Designing a minibinder against a DUF3107 domain-containing protein

The exposed edge of a β-sheet offers backbone hydrogen bonds, but water can satisfy those too. A binder must align a strand with that edge while fitting its side chains to the hydrophobic, polar and acidic groups around it. Here the edge belongs to a DUF3107 domain-containing protein from Actinomycetota, and the partner is a 72-residue minibinder. Every structure and outcome below is computed, and none is measured.

Target sequence: MAEERVRIELGFAGGQIVGSFVDERSADELESALNSTGAGKPVVVLETEDGPLHVVVAHVAYYKRIVRAGRVGFGSG

Starting binder: SKPDYEPMLRRMSADELVEFGRRLAREVGIDADRPLALQATKDGNARVFANAFLPGKPGPTPVTVEFPPKPQ

Co-folded model of the target and the binder:
């Protein structure tokens, strides 16, 4: 079954960066939680290609969707 | 004998995830400062994304810890 996936990058307090391909639905869920004031879920589960990732929302410093055209962060990690 | 991490992590609060991540890192000798995210991998492992204090580093350093540990 083909699923729509988007490339995301999460930056966390303290400088860690996590890049992954995730279902668009779970990425939208994280975006919604990050945009909520005081009512957002404390944990969001991203459905990634390597398994569900349980994100502590309060520790996220930034989030972005990676546009695939011409800008690629190569790396194991 | 690995536990099934997927259902375990799904039941955890944010505070429980942080504590569990710190405990897993400690099992492999890493003093994790603030676990940021945990993953139940397709291979049945637990993966912890954290900052940690490492020998020879000036401050907290991003780490990824996999449990059970792989040869590395």
């Amino acid at each position: 079954m083909a699923e729509e996936r988007v490339r995301i990058e999460l930056g966390f307090a303290g400088g860690q960066i996590v890049g992954s391909f995730v279902d668009e639905r779970s990425a939208d869920e994280l975006e919604s939680a990050l945009n909520s004031t005081g009512a957002g879920k404390p944990v969001v589960v991203l459905e990634t290609e390597d398994g569900p990732l349980h994100v502590v929302v309060a520790h996220v410093a930034y989030y972005k969707r990676i546009v695939r055209a011409g800008r690629v962060g190569f790396g194991s990690g | 004998s690995k536990p099934d991490y997927e259902p375990m992590l799904r039941r955890m609060s944010a505070d429980e995830l942080v504590e569990f991540g710190r405990r897993l890192a400690r099992e492999v000798g890493i003093d994790a400062d603030r676990p940021l995210a945990l993953q139940a991998t397709k291979d049945g492992n637990a993966r912890v994304f954290a900052n940690a204090f490492l020998p020879g580093k000036p401050g907290p350093t991003p780490v990824t810890v996999e449990f059970p540990p792989k040869p590395q």

Residues belong to the binder unless labelled as the target's. In the starting model, L36, L38 and A40 of strand 1 pair backbone to backbone with target V56, H54 and P52, and K42 continues the pairing with target D50. Helices 1 and 2 cover target H54, while strands 2 and 3 reach target Q16. Each step applies several swaps to the parent, the best design so far.

Step 1. For the binder carrying P35I+F49M+N51D, predicted association is favored over the parent. On strand 2, M49 keeps the phenylalanine's contacts with target Q16 and V18 but trades target L53 for F12; a flexible side chain may fit this hydrophobic patch better. Positions 35 and 51 lose hydrogen bonds to target H59 and A13, and R10 leaves target H54, so the contacts explain the gain only partly. All three swaps carry forward.

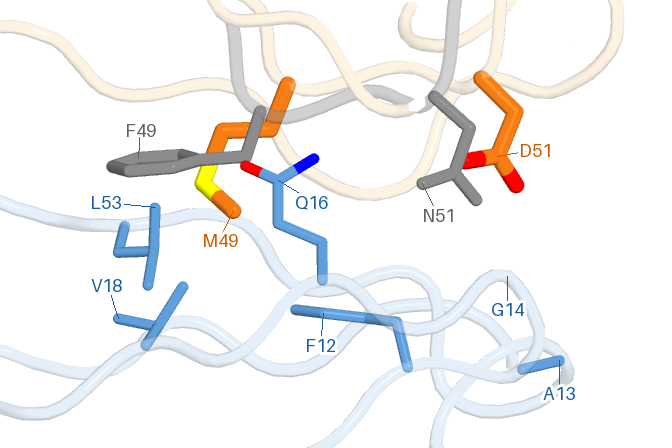
F49M+N51D near target F12, A13, G14, Q16, V18 and L53, with old side chains gray, new ones orange and target residues blue. Here and below, any dashes link polar atoms that lie close in one sampled model; the description keeps to bonds found in a majority of the models.

Step 2. The predicted effect of L17Q+I35Q+R47Y+V63T on binding is strongly unfavorable. The variant has no reliable placement, so only the parent's contacts offer clues. L17Q puts a polar amide where helix 2 rests against target V43 and H54, and R47Y removes the strand 2 charge that pairs with target D50. Either could be costly, and the parent stays.

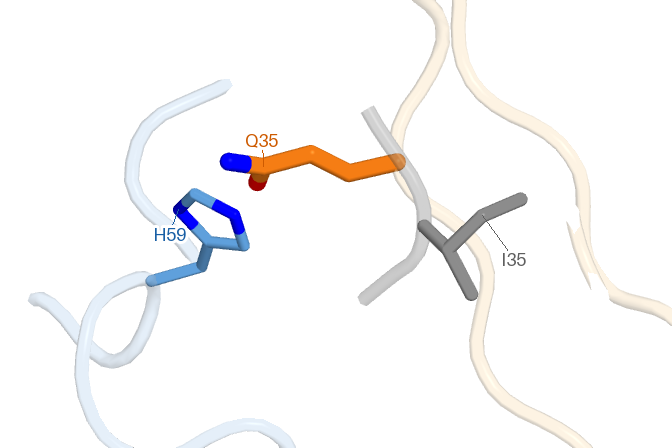
I35Q beside target H59, with the variant laid onto the parent's pose.

Step 3. Bearing L17F+L38F+K42N, the binder is expected to bind less strongly than the parent. F17 retains target V43 and H54 and also reaches target V56, while F38 preserves its backbone bond. In the loop, N42 gains a hydrogen bond to the backbone of target E49 but loses touch with target G51, and R10 leaves target P52. Removing a positive charge beside an acidic loop may outweigh the new contacts. The swaps are dropped.

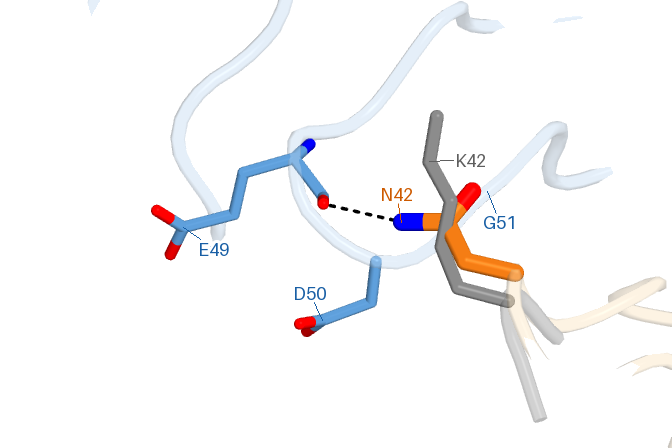
K42N beside target E49, D50 and G51.

Step 4. As a result of R34L+A37N+Q39W+P62Y, predicted affinity decreases sharply, and the bound arrangement becomes uncertain. In the parent, A37 and Q39 of strand 1 both lie against target L53, and Q39 hydrogen-bonds to target T48 and the backbone of target G51. Tryptophan is unlikely to reproduce those bonds, and N37 brings polarity to a hydrophobic contact. The parent is kept.

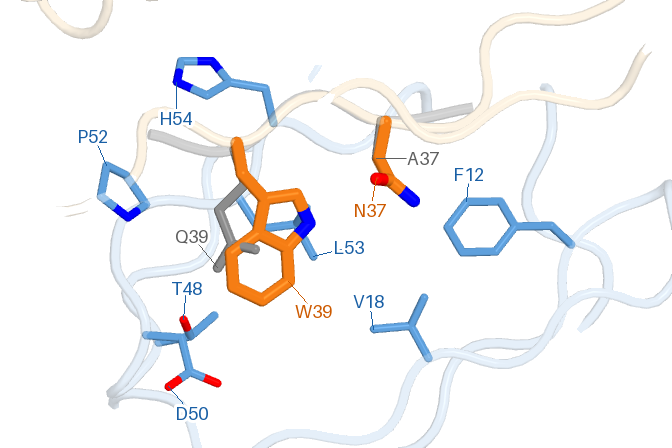
Q39W+A37N among target T48, D50, P52, L53 and H54.

Step 5. The binder with A25L+I35P+D51N is a far weaker predicted hit than the parent. The two reversions restore the starting hydrogen bonds to target H59 and A13, and E6 gains one to target H54. However, R10, A14 and A37 lose their packing against target P52, P42 and L53, respectively. L25 has no lasting target contact, though it could shift helix 2. Extra hydrogen bonds apparently do not offset looser packing here, and the parent stands.

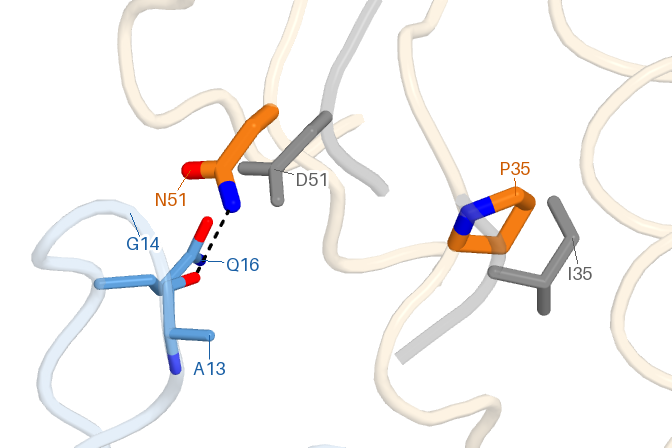
D51N+I35P with target A13, G14 and Q16.

Step 6. For the binder carrying E6R+A14L+L17A+A37G, modelled association is heavily disfavored relative to the parent. No dependable complex emerges. L17A and A37G trim side chains that cover target V43, H54 and L53, while A14L adds bulk where helix 2 meets target P42. Glycine also tends to destabilize strands, so both packing and fold may suffer. None is retained.

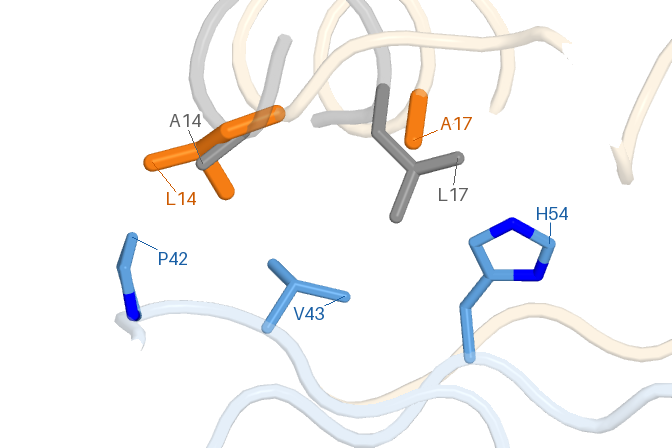
A14L+L17A near target P42, V43 and H54.

Step 7. For L17H+R34Y+I35L+M49I, the computed call on binding is unfavorable. H17 adds a hydrogen bond to target H54, Y34 stays against target H59, L35 meets target V56, and D51 bonds to target Q16. Yet I49 holds only target V18, losing target F12 and Q16. The shorter, branched isoleucine plausibly cannot span the patch that methionine covers. The parent remains.

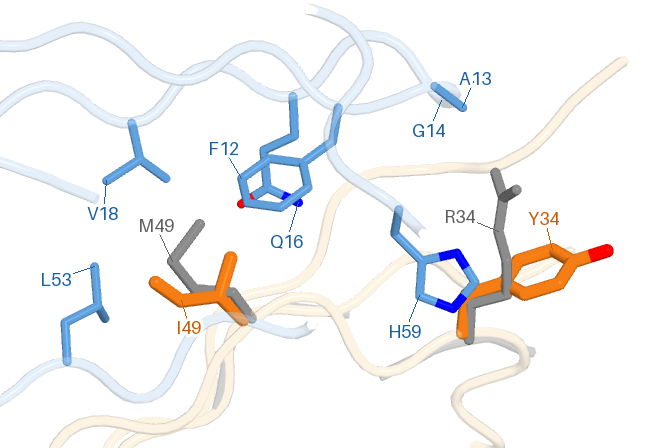
M49I+R34Y among target F12, Q16, V18, L53 and H59.

Step 8. Bearing L9Y+A40L+V63A, the binder is predicted to bind much less strongly. On helix 1, Y9 loses the leucine's contact with target H54. L40 keeps its backbone bond to target P52, but R10 and K42 slip off target P52 and G51, perhaps because of crowding. Position 63 only grazes target Q16 either way. These swaps are discarded.

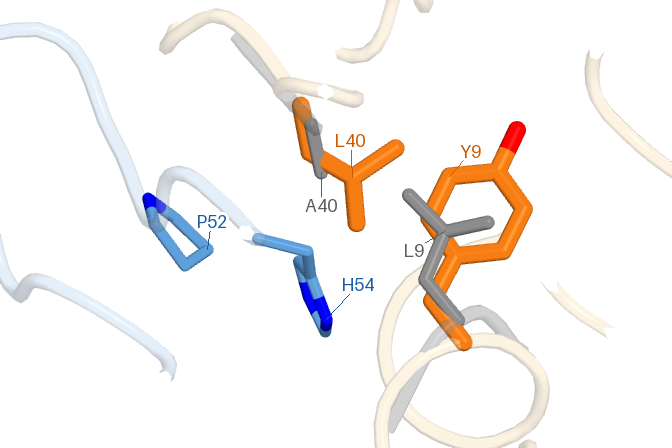
A40L+L9Y beside target P52 and H54.

Step 9. With I35R+L36A+T41V, computed affinity falls steeply, and the binder cannot be placed with confidence. The parent's L36 nestles among target F12, Q16 and H59. Alanine could still supply the backbone bond to target V56 but would leave much of that space empty. This is a likely cause, since I35 and T41 make only glancing contacts, but it is not isolated. The parent stays.

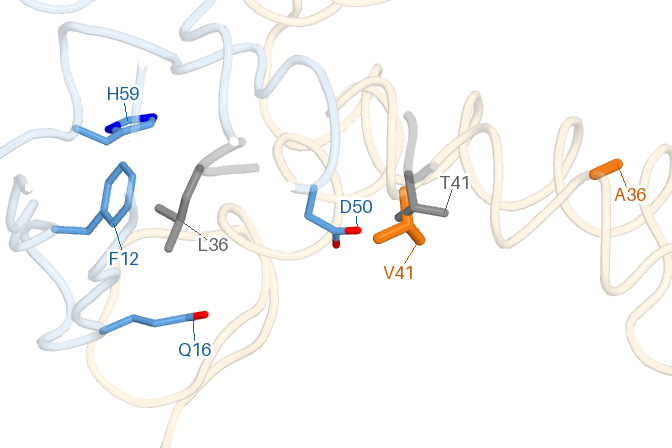
L36A+T41V near target F12, Q16, D50 and H59, with the variant laid onto the parent's pose.

Step 10. The binder with V18W+A40L+D51T is a much weaker modelled hit than the parent, with no trustworthy bound geometry. V18 and D51 only brush target V56 and G14 in the parent. Tryptophan may disturb helix 2, and leucine again enlarges position 40 beside target P52, but the contacts cannot settle the cause. Nothing carries forward.

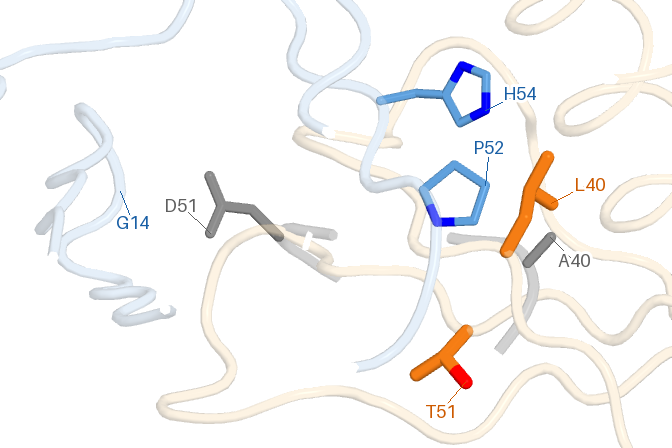
A40L+D51T with target G14, P52 and H54.

Step 11. For the binder carrying A37R+L38M+A40V+M49K, predicted association is strongly disfavored, and its position on the target is unresolved. Three swaps alter the pairing strand at once. R37 and K49 also put charges where the parent touches target L53, F12 and V18, and burying a charge against such nonpolar groups is usually expensive. The parent is unchanged.

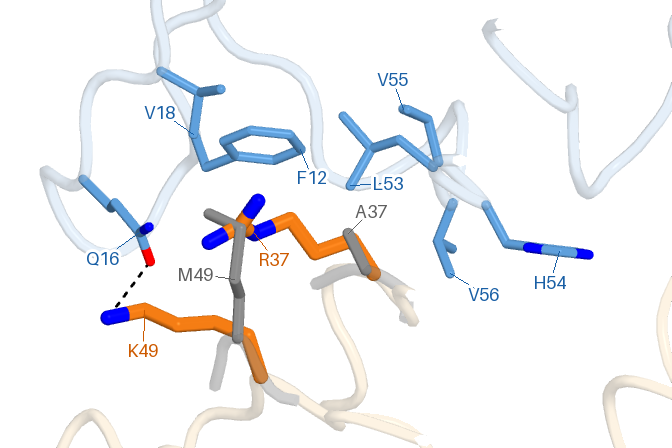
A37R+M49K among target F12, Q16, V18 and L53 to V56.

Step 12. The predicted effect of P7A+A25L+I35P+D51N on binding is unfavorable. This repeats step 5 with P7A added in helix 1, and the setback is smaller. N51 again bonds to the backbone of target A13, while P35 only skims target V56 and H59. Neither A7 nor L25 steadily touches the target, so any relief from P7A is presumably indirect. The parent is kept.

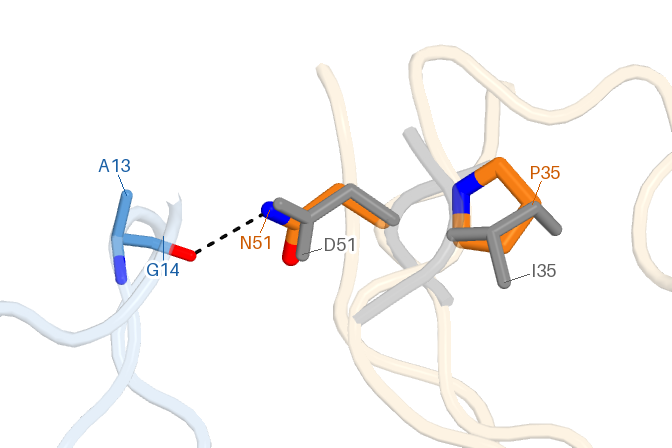
D51N+I35P with target A13 and G14.

Step 13. Bearing T41Y+A50N+P62T, the binder is expected to bind far less strongly, and no convincing complex forms in the model. In the parent, P62 of strand 3 leans on target Q16, while T41 and A50 scarcely reach target D50 and Q16. Such light contacts explain little, and the swaps may instead upset the binder's own sheet. They are dropped.

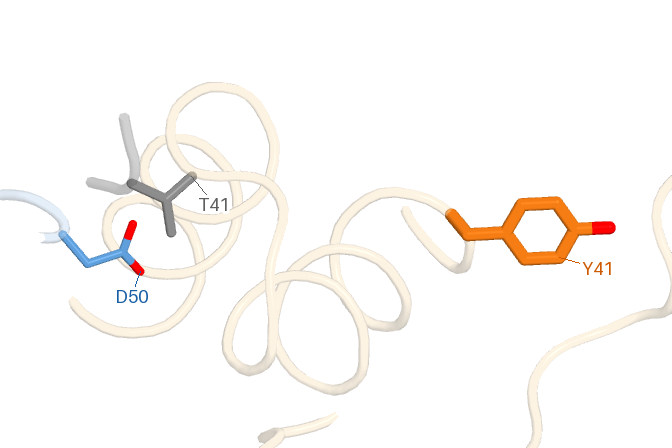
T41Y beside target D50, with the variant laid onto the parent's pose.

Step 14. As a result of K2L+E6P+D33H+P68K, predicted affinity increases. None of the new residues holds a steady target contact, and E6P gives up helix 1 packing against target P52. Elsewhere, R34 gains target A13 and K42 loses target G51. These contacts do not clearly explain the gain. Removing two acidic residues may suit the negatively charged target, or the fold may settle differently. This variant becomes the parent.

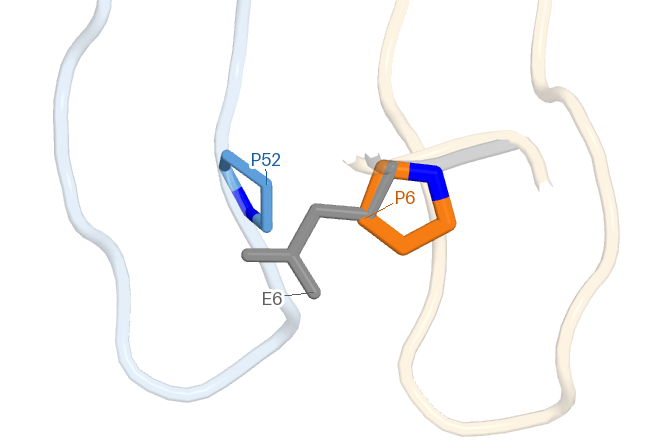
E6P beside target P52.

Step 15. The binder with L9H+A40K+P62L+V63L is a far weaker predicted hit than the new parent. H9 loses target H54, and K40 keeps its backbone bond to target P52 but no longer packs against it. R10 loses both target P52 and its salt bridge to target E47. L62 spreads over target G14, G15 and Q16, apparently too little to repay the loosening of helix 1. The parent stands.

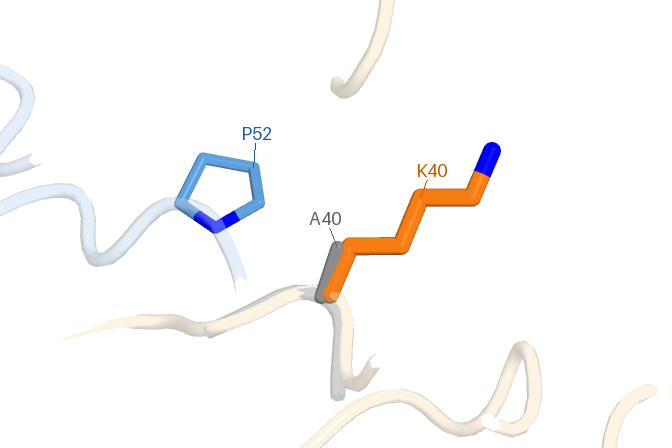
A40K beside target P52.

Step 16. For the binder carrying R34Y+L36T+A40T+T64Y, computed association is heavily disfavored. Both new threonines keep their backbone bonds, but T36 loses target Q16 and H59, and T40 loses its packing against target P52. Y34 leaves target A13, Y64 forfeits a strand 3 hydrogen bond to target Q16, and K42 no longer rests on target D50. Strand pairing alone therefore seems insufficient, and the swaps are rejected.

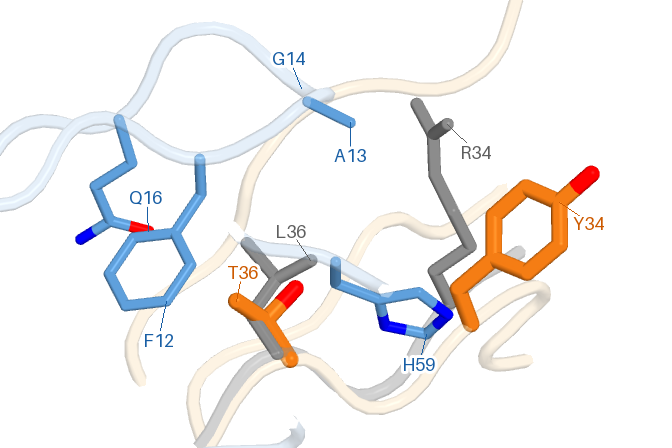
L36T+R34Y among target F12, A13, G14, Q16 and H59.

The best design is that of step 14, combining P35I+F49M+N51D with K2L+E6P+D33H+P68K. It is predicted to bind far better than the start, through a confidently modelled interface.

Final binder: SLPDYPPMLRRMSADELVEFGRRLAREVGIDAHRILALQATKDGNARVMADAFLPGKPGPTPVTVEFKPKPQ

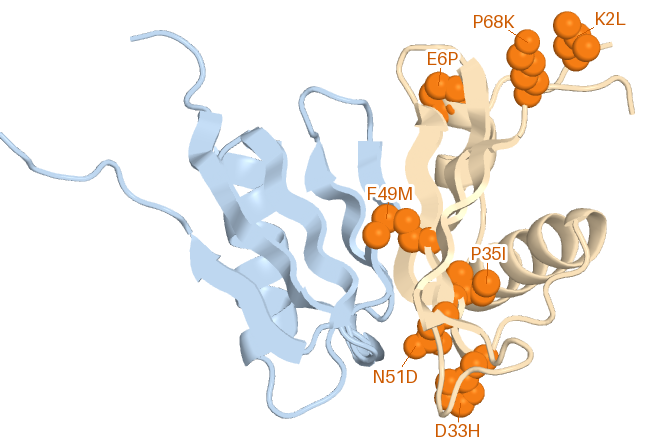
The final complex, with the target pale blue, the binder pale orange and side chains that differ from the start as orange spheres.

Against this target, the predictions favor a paired strand supported by closely fitted side chains. Positions 36, 38, 40 and 42 supply the backbone bonds. Leucine suits position 36, among target F12, Q16 and H59, and alanine suits 37 and 40, against target L53 and P52. Flexible, nonpolar M49 spans target F12 and V18, while L9 and L17 cover target H54. Polar groups fit where they have partners: R10 with target E47, Q39 with target T48, K42 beside target E49 and D50, and T64 with target Q16.

The predictions disfavor designs that enlarge position 40, shrink 36, replace the leucines at 9 and 17, or bring charge onto the hydrophobic patch, and added hydrogen bonds do not reliably compensate for lost packing. Because the swaps come in groups, these preferences are inferences from patterns across variants.